# Nanobody substitutions at the interface with ribosomal protein uL23

The target is large ribosomal subunit protein uL23.

Target sequence: MEARDILRKPIVTEKTMALLEDNKYSFLVDIKANKSEIKKAVEQIFKVKVEKVNTLIVKGKPKRVRNSVGRTSDVKKAIVKLREGDKIELFEGI

Starting nanobody, numbered sequentially along the chain: EVQLVESGGGLVQAGGSLRLSCVASGITVEDGPMAWYRQPPGNERDWVATIWDDVPFYADSVKGRFTVSRDNAKNTLYLQMNSLEPEDTATYYCWDYWNKIWGQGTLVTVSS

In silico complex, binder last:
Amino acid sequence: MEARDILRKPIVTEKTMALLEDNKYSFLVDIKANKSEIKKAVEQIFKVKVEKVNTLIVKGKPKRVRNSVGRTSDVKKAIVKLREGDKIELFEGI
Amino acid sequence: EVQLVESGGGLVQAGGSLRLSCVASGITVEDGPMAWYRQPPGNERDWVATIWDDVPFYADSVKGRFTVSRDNAKNTLYLQMNSLEPEDTATYYCWDYWNKIWGQGTLVTVSS
């Protein structure tokens, strides 16, 4: 699985921004991606060393689309801890 | 062939504005992360701004003065630079994280 297929988007909330103090970065990732694949993707894209990956699956929710009911997709969130001294610049200044 | 081509650089006086463009060809611009970097004369390339999923991110040195945006219909990344300072003098490059491609750069010179 390619790195671009694994890393979907950054997760930017008050809670995830507080985690930056602990050198932890939060991403929405492909639900099929395992921790090893997520680690490699982050390291390849951002040229950093990853110490630890934690993941969480969030179940999809019902939603109404026109006159029917569907569901949002399940999503996987990853919290990635970088080696001390490494950072991902794009989170600077949020 | 995949290319990024920057344009819009030039000479401007301090306090002025410029708008840079980065046109992608050979690929469809996606909602993946794209960035602007700059290389001041005799220095290393520094990160300036990134846009990912329409969320902009800025280096502290340019926050409030620069605006990054993307027009997917035109396959183009923009950098609006306001309140320019001599320290902003650099060659500005666009970068596509997914394809790992740099543009050729466009020179911005800010005179005092």
């Amino acid at each position: 699985m390619e790195a671009r297929d694994i890393l979907r988007k950054p997760i930017v909330t008050e809670k995830t921004m507080a985690l930056l103090e602990d050198n932890k970065y939060s991403f929405l990732v492909d639900i099929k991606a395992n921790k090893s694949e997520i680690k490699k993707a982050v390291e390849q894209i951002f040229k950093v060393k990853v110490e630890k990956v934690n993941t969480l699956i969030v179940k999809g929710k019902p939603k109404r689309v026109r006159n029917s009911v569907g569901r949002t997709s399940d999503v996987k969130k990853a919290i990635v801890k970088l080696r001390e001294g490494d950072k991902i610049e794009l989170f600077e200044g949020i | 062939e995949v290319q990024l081509v920057e344009s819009g650089g030039g000479l401007v006086q301090a306090g002025g504005s410029l708008r840079l463009s980065c046109v992608a060809s050979g690929i469809t611009v996606e909602d993946g992360p794209m960035a602007w970097y700059r290389q001041p004369p005799g220095n290393e390339r520094d990160w300036v701004a990134t846009i990912w999923d329409d969320v902009p991110f800025y280096a502290d040195s340019v926050k409030g003065r620069f605006t990054v945006s993307r027009d997917n219909a035109k396959n183009t990344l923009y950098l609006q630079m306001n309140s320019l300072e001599p320290e902003d003098t650099a060659t500005y490059y666009c970068w596509d994280y997914w394809n790992k491609i740099w543009g050729q750069g466009t020179l911005v010179t800010v005179s005092s």

All structures and binding outcomes described here are computed predictions, and none has been measured.

## Contacts from CDR2 and CDR3

Step 1. Binder Trp52, in CDR2, lies against target Leu7, Arg8, Lys9, Pro10, Phe27, Phe46 and Leu90, and hydrogen-bonds to the Arg8 backbone. Is Trp52 to Phe deleterious to binding?

Result: Yes, it is predicted to be severely deleterious, and no reliable pose emerges. Phenylalanine is smaller and lacks the indole NH, so it probably can neither cover this surface nor supply the hydrogen bond. The starting design remains the parent sequence, on which the next substitution is made.

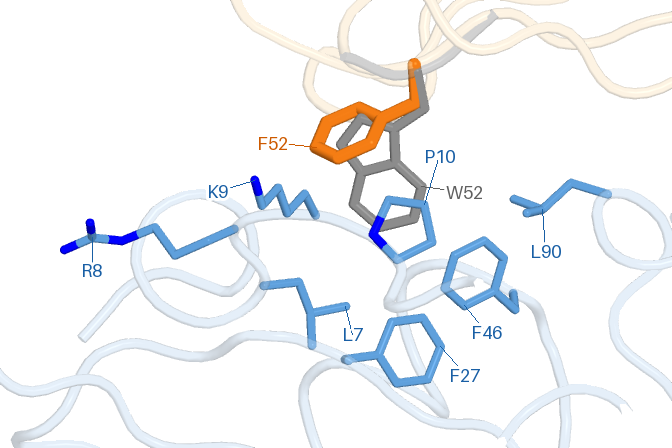
Trp52 (gray) to Phe (orange), laid onto the earlier pose, with target residues including Arg8, Pro10 and Phe27 in blue. In every panel, a dashed line is a polar contact in that particular model; the text follows the consensus of the predictions, so the two can differ.

Step 2. Binder Tyr97, in CDR3, rests on Ile45 and Phe46 of a target helix. How would Tyr97 to Leu change engagement with the target?

Result: Modelled engagement weakens greatly, and the substitution is dropped. The binder cannot be placed with confidence, which suggests that a hydrophobic side chain alone does not replace tyrosine.

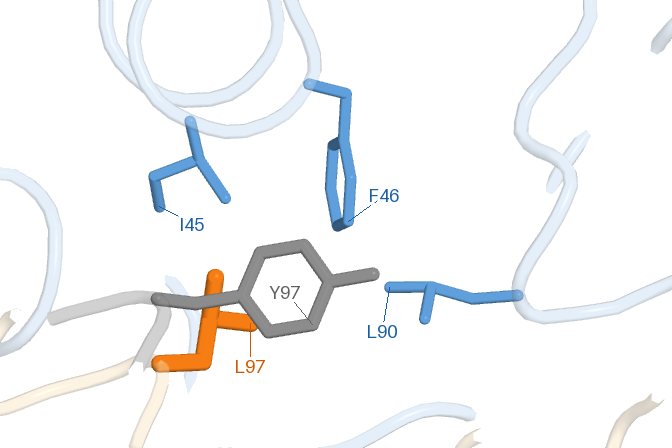
Tyr97 to Leu, beside target Ile45, Phe46 and Leu90.

Step 3. Binder Tyr97 to Lys puts a positive charge at the same position, facing target Ile45 and Phe46. How well does this variant bind?

Result: Probably far less well, as the prediction gives no dependable pose. A charged amine would likely lose water against these nonpolar residues without gaining a partner. Tyr97 stays.

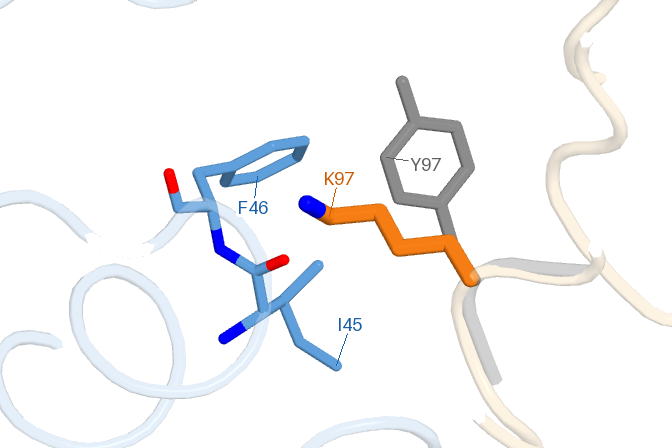
Tyr97 to Lys, laid onto the earlier pose near target Ile45 and Phe46.

Step 4. Binder Asp53, in CDR2, touches target Lys9 and forms a salt bridge with it. Does Asp53 to Lys harm binding?

Result: Yes, the predicted harm is large, and the complex is left uncertain. Reversing the charge plausibly turns attraction to Lys9 into repulsion. The parent sequence keeps Asp53.

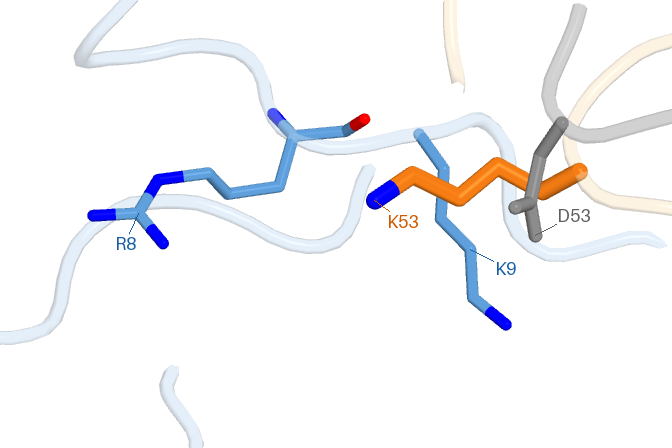
Asp53 to Lys, beside target Arg8 and Lys9.

## The CDR1 edge

Step 5. Binder Pro33 and Met34, in CDR1, make no consistent contact with the target. How would Pro33 to Ala together with Met34 to Ile change engagement?

Result: The pair sharply weakens predicted engagement, yields no reliable pose and is discarded. Contacts do not explain the loss. The loop's shape or internal packing may be disturbed, but neither substitution can be singled out.

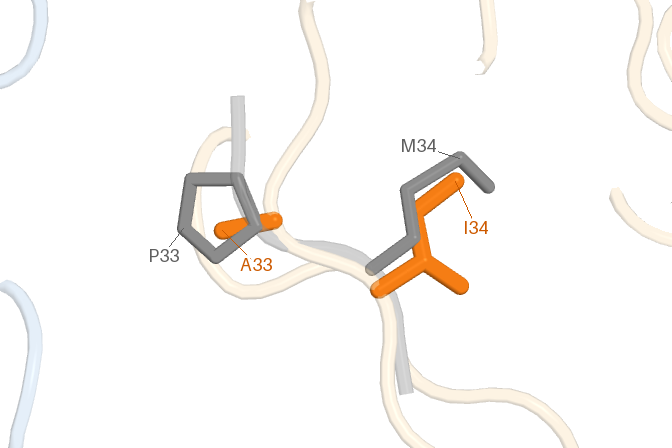
Pro33 to Ala and Met34 to Ile, with no target residue close enough to draw.

Step 6. Neighbouring binder Gly32 also has no lasting contact with the target. After Gly32 to Ala, how well does the binder bind?

Result: Probably better than before, according to the model, and Ala32 enters the parent sequence. It gains no stable contact, and binder Trp98 loses touch with target Leu7, so the benefit appears indirect. Alanine allows fewer backbone conformations than glycine and may steady the loop.

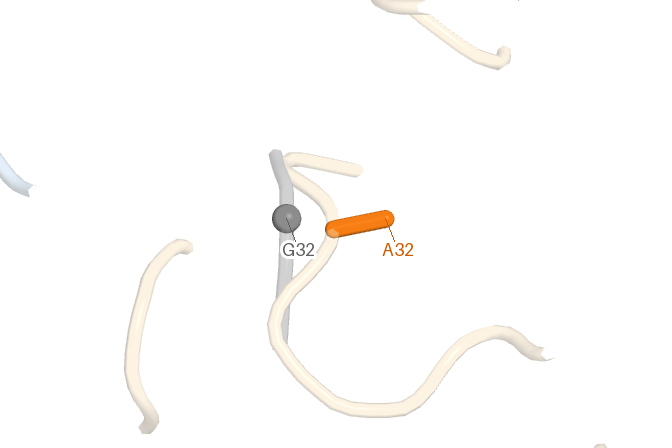
Gly32 to Ala, with no target residue near enough to show.

Step 7. Binder Pro33, now following Ala32, still makes no regular target contact. Is Pro33 to Phe deleterious?

Result: No, it is predicted to be neutral, and the parent sequence keeps proline. Phe33 reaches target Phe46 and Leu90, but binder Tyr97 loses Phe46, binder Trp52 loses Leu90, and binder Tyr37 loses its hydrogen bond to target Glu89. The new ring seems to take over surface that was already covered.

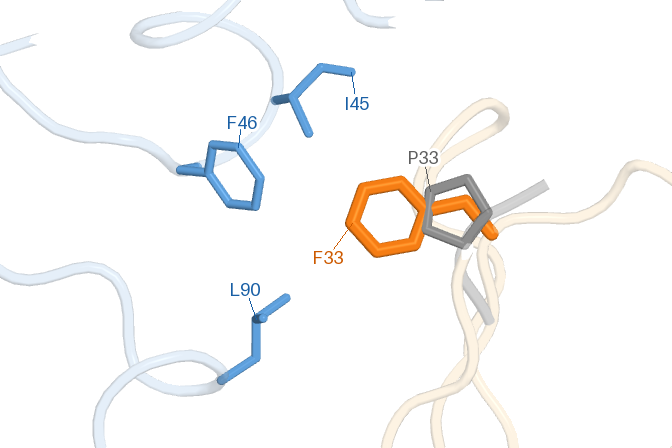
Pro33 to Phe, with target Ile45, Phe46 and Leu90.

## The nonpolar surface and its rim

Step 8. Binder Val55, in CDR2, has no persistent target contact. How would Val55 to Leu change engagement?

Result: It strengthens computed engagement and is carried forward. Leu55 just grazes target Pro10. The longer side chain may extend the nonpolar cover over that proline, although so light a contact is only a tentative explanation.

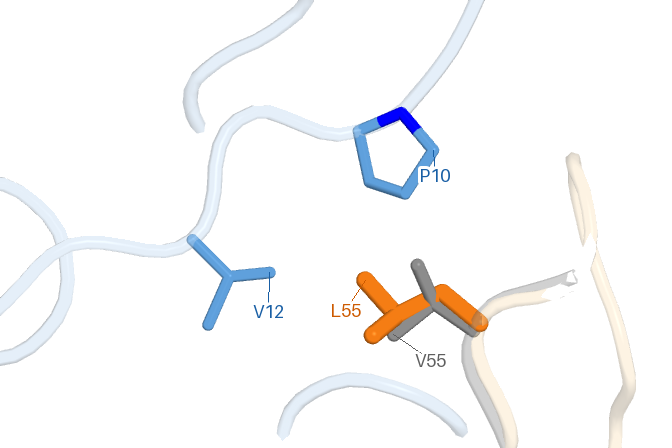
Val55 to Leu, near target Pro10 and Val12.

Step 9. Binder Asp53 to Glu lengthens the side chain that forms the salt bridge with target Lys9, while keeping its charge. How well does this variant bind?

Result: It is expected to bind far less well, so Asp53 stays. Glu53 still touches Lys9, but the salt bridge disappears, and a new backbone hydrogen bond between binder Tyr58 and target Gly93 does not compensate. The extra methylene probably puts the carboxylate out of position.

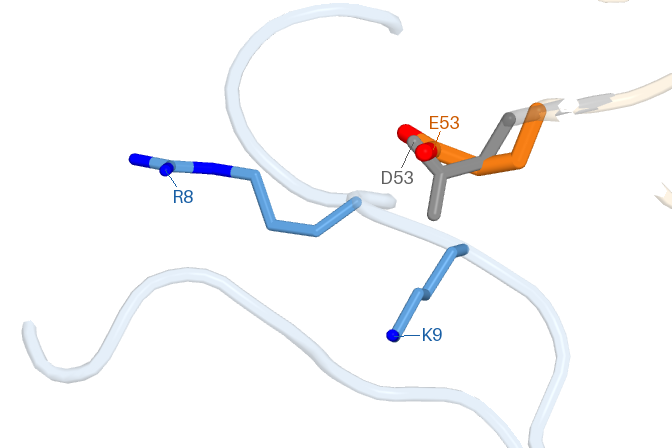
Asp53 to Glu, beside target Arg8 and Lys9.

Step 10. Binder Tyr97 to Asp replaces the ring lying on target Ile45 and Phe46 with a short acid. Is this deleterious?

Result: Yes, strongly so in the prediction, which finds no trustworthy pose. Aspartate likely gives up the packing and is costly to bury. With either charge faring badly here, tyrosine remains.

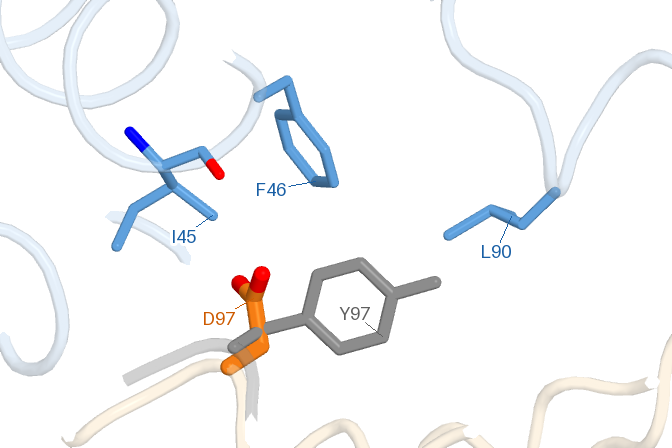
Tyr97 to Asp, laid onto the earlier pose near target Ile45, Phe46 and Leu90.

Step 11. Binder Thr50, in CDR2, sits against target Leu90. What does Thr50 to Ile do to engagement?

Result: Predicted engagement becomes much weaker, with no well-defined pose, and Thr50 is retained. Isoleucine might seem a natural partner for leucine, but it adds bulk and removes a hydroxyl, and either could matter.

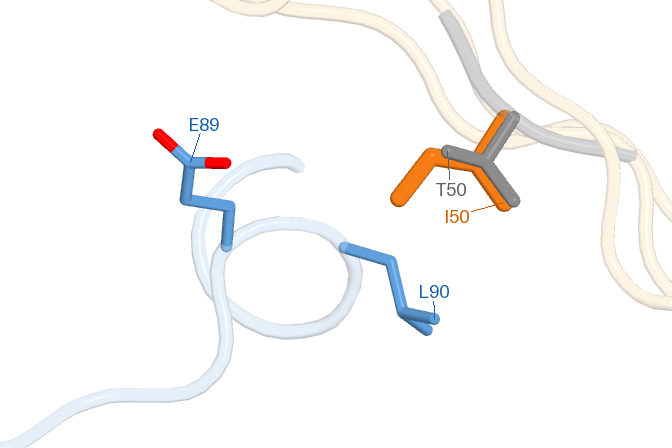
Thr50 to Ile, laid onto the earlier pose beside target Glu89 and Leu90.

Step 12. Binder Pro56, in CDR2, has no regular target contact, while binder Lys100, in CDR3, touches target Gln44 and hydrogen-bonds to its backbone. After Pro56 to Leu and Lys100 to Gln, how well does the binder bind?

Result: Better than before, the model predicts, and both join the parent sequence. Leu56 makes no consistent contact, whereas Gln100 hydrogen-bonds to target Lys47 and the backbone of target Ile45. A neutral amide that both donates and accepts hydrogen bonds may suit the vicinity of Lys47 better than another positive charge. Removing the proline could also relax CDR2, so the credit cannot be divided.

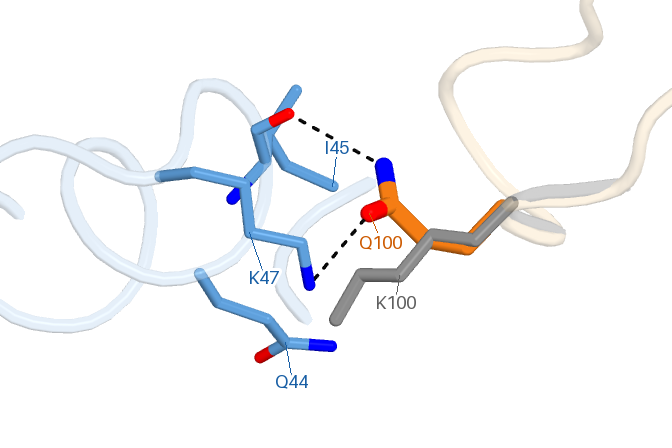
Lys100 to Gln, with target Gln44, Ile45 and Lys47.

Step 13. Binder Phe57, in CDR2, spans target Pro10, Val12, Leu90 and Ile94, and binder Asn99, in CDR3, hydrogen-bonds to target Arg4. Is Phe57 to Leu with Asn99 to Val deleterious?

Result: Yes, the pair is predicted to be deleterious and is not kept. Leu57 holds only Leu90 and Ile94, and Val99 loses the link to Arg4. Binder Trp52 also loses packing against target Leu7, Arg8 and Phe27, although binder Tyr97 gains target Leu90 and binder Gln100 bonds to the target Gln44 backbone. Reduced nonpolar cover, the missing bond to Arg4, or both could be responsible.

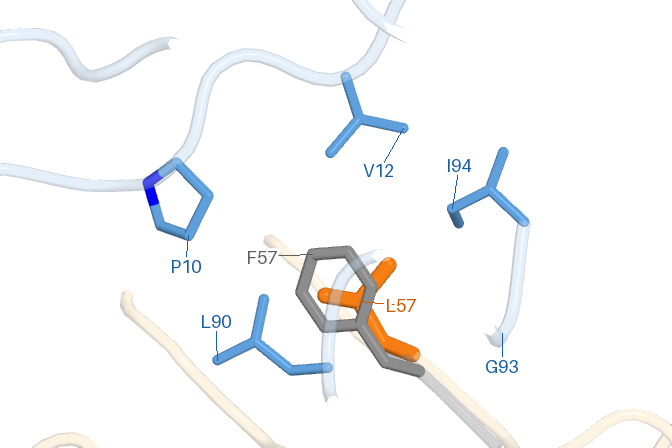
Phe57 to Leu, among target Pro10, Val12, Leu90, Gly93 and Ile94.

## Around target Arg4, Lys9, Phe46 and Leu90

Step 14. Binder Asp54, in CDR2, only brushes target Lys9, while binder Asn99 has its hydrogen bond to target Arg4. How would Asp54 to Thr with Asn99 to Asp change engagement?

Result: Modelled engagement is essentially unchanged, and the parent sequence stands. Thr54 has no stable contact, and Asp99 forms a salt bridge with Arg4. That bridge may be worth little more than the hydrogen bond it replaces, or losing the acid near Lys9 may offset it.

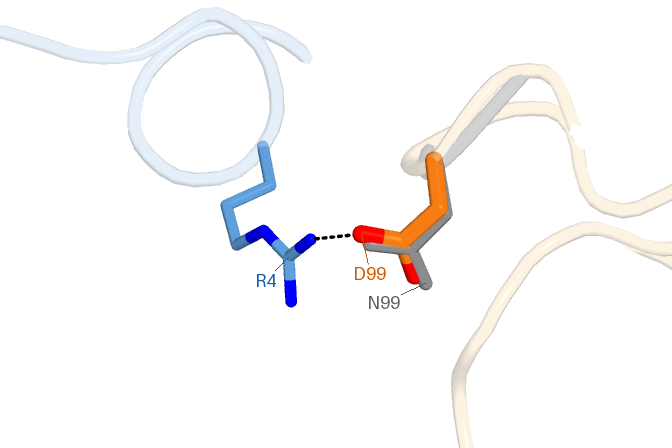
Asn99 to Asp, beside target Arg4.

Step 15. Binder Thr50 to Val swaps a hydroxyl for a methyl in the side chain touching target Leu90. How well does this variant bind?

Result: Probably far less well, by the model's estimate, and Thr50 stays. Val50 still meets Leu90, so target contacts do not explain the drop. Valine is close to threonine in size, and isoleucine also fares badly, which suggests that the hydroxyl matters, perhaps within the binder itself.

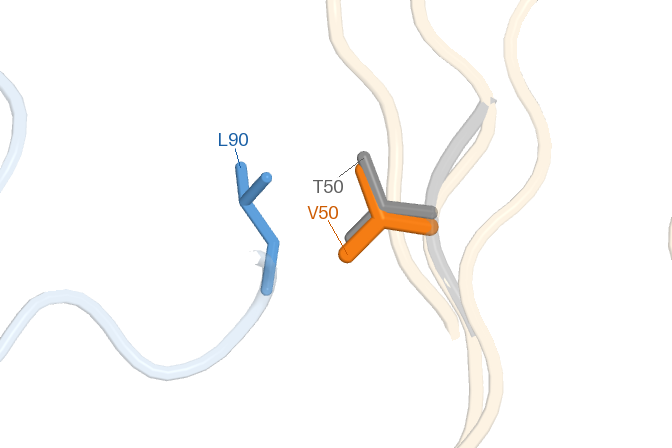
Thr50 to Val, beside target Leu90.

Step 16. In the current parent sequence, binder Leu55 rests on target Pro10, and binder Tyr97 on target Ile45 and Phe46. Is Leu55 to Asn with Tyr97 to Phe deleterious?

Result: Yes, the predicted loss is large, and neither is kept. The binder adopts a different pose, with Asn55 making no lasting contact and Phe97 lying among target Pro10, Phe27, Phe46, Ile88, Leu90 and Phe91. Without its hydroxyl the ring may prefer a more buried site, though losing Leu55 could also contribute. More contacts for one residue need not mean a better interface.

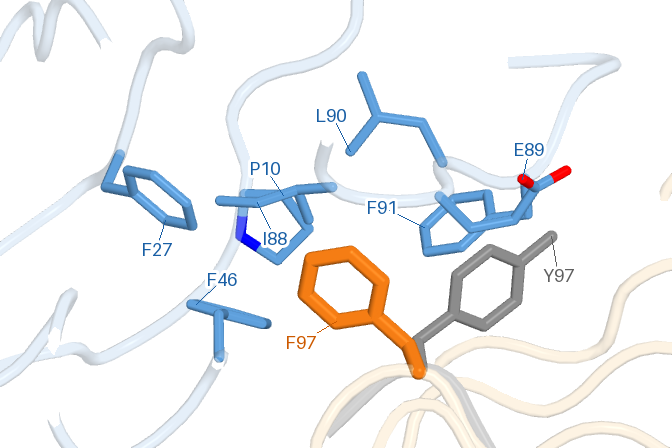
Tyr97 to Phe, with the old binder laid onto the new pose, near target residues including Phe27, Phe46 and Phe91.

Step 17. Binder Asp53 to Trp puts a large neutral ring in place of the salt-bridge partner of target Lys9. How would this change engagement?

Result: It weakens predicted engagement and is set aside. Trp53 lies along Lys9 and hydrogen-bonds to the target Arg8 backbone, while binder Trp52 loses its own bond there and its contact with target Phe46. Binder Phe57 gains target Phe91. The new contacts may partly repay the lost salt bridge, which would explain a milder loss than with lysine or glutamate.

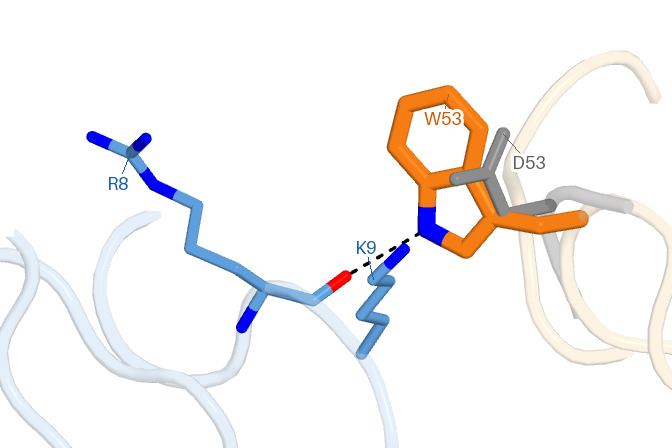
Asp53 to Trp, beside target Arg8 and Lys9.

Step 18. Binder Asp54 lightly contacts target Lys9, and binder Tyr97 covers target Ile45 and Phe46. After Asp54 to Glu and Tyr97 to Phe, how well does the binder bind?

Result: It is expected to bind far less well, with no convincing pose, and the parent sequence is unchanged. Phe97 is shared with step 16, making it a suspect, but this pair alone cannot separate the effects.

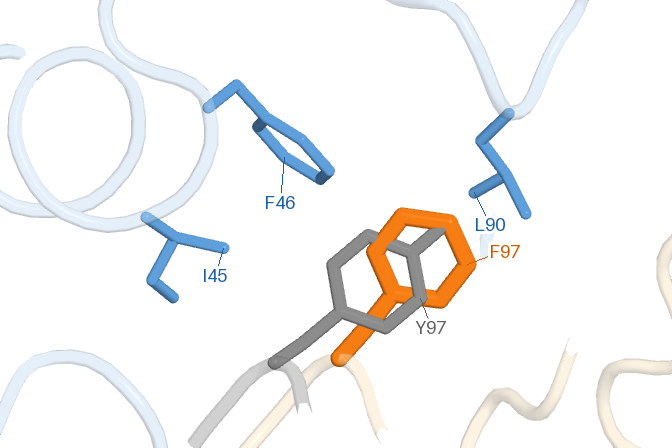
Tyr97 to Phe, near target Ile45, Phe46 and Leu90.

Step 19. Binder Asp54, at the fringe of target Lys9, now changes alone. Is Asp54 to Glu deleterious?

Result: No, it is computed to be neutral, and Asp54 stays. Glu54 forms a salt bridge with Lys9 while binder Asp53 loses its own, apparently an even trade. This points to Tyr97 to Phe as the main cause of the loss in step 18, although the modelled contacts show no target partner for the tyrosine hydroxyl.

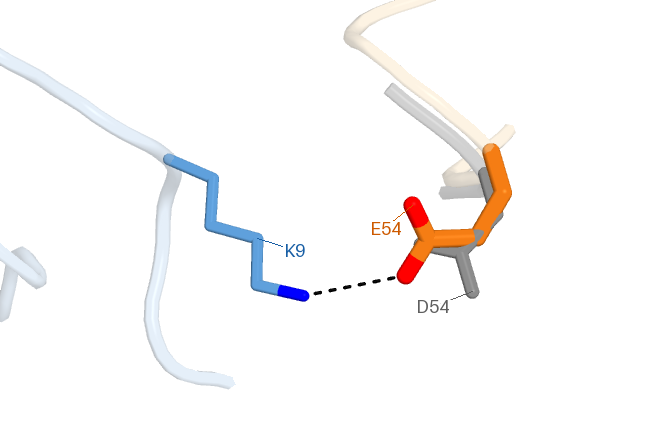
Asp54 to Glu, beside target Lys9.

## The whole interface

The best design comes from step 12 and carries Gly32 to Ala, Val55 to Leu, Pro56 to Leu and Lys100 to Gln. It is predicted to bind far better than the starting nanobody, with a confidently modelled interface.

Final sequence: EVQLVESGGGLVQAGGSLRLSCVASGITVEDAPMAWYRQPPGNERDWVATIWDDLLFYADSVKGRFTVSRDNAKNTLYLQMNSLEPEDTATYYCWDYWNQIWGQGTLVTVSS

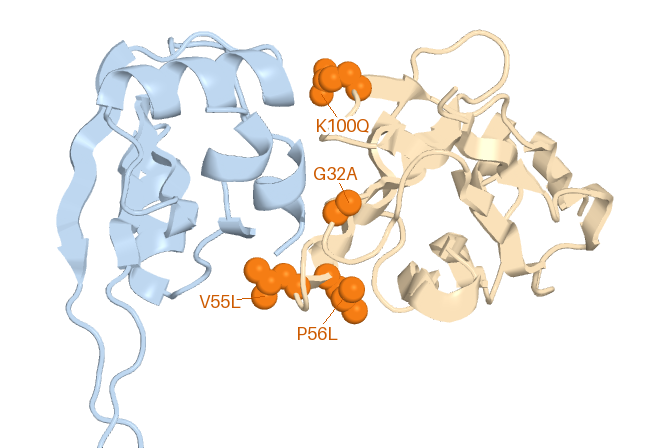
The final complex, with the target pale blue, the binder pale orange and the side chains that differ from the start as orange spheres.

The predictions favor aromatic cover over the target's nonpolar surface. Binder Trp52 spans the region around target Pro10, Phe27 and Phe46 and bonds to the Arg8 backbone, while binder Tyr97 covers target Ile45 and Phe46. Binder Phe57, changed only in a pair, reaches from target Pro10 to Ile94. Beside target Leu90, the small, hydroxyl-bearing Thr50 is preferred. Binder Tyr37, Trp47, Lys63 and Trp98 also make contacts, but their alternatives are untested.

At the rim, the predictions favor a well-placed acid for target Lys9, supplied by binder Asp53 or, with Asp53 still present, by Glu54. Binder Asn99 and Gln100 offer polar partners to target Arg4 and Lys47. The gains come from the binder's periphery: alanine at 32, leucine at 55, and Leu56 together with Gln100.

The binder changes to avoid, on these predictions, are shrinking Trp52 to Phe, replacing Thr50 with Val or Ile, exchanging Asp53 for Lys, Glu or Trp, and combining Ala33 with Ile34 or Leu57 with Val99. Position 97 is best left as tyrosine, since leucine, either charge and probably even phenylalanine are strongly disfavored.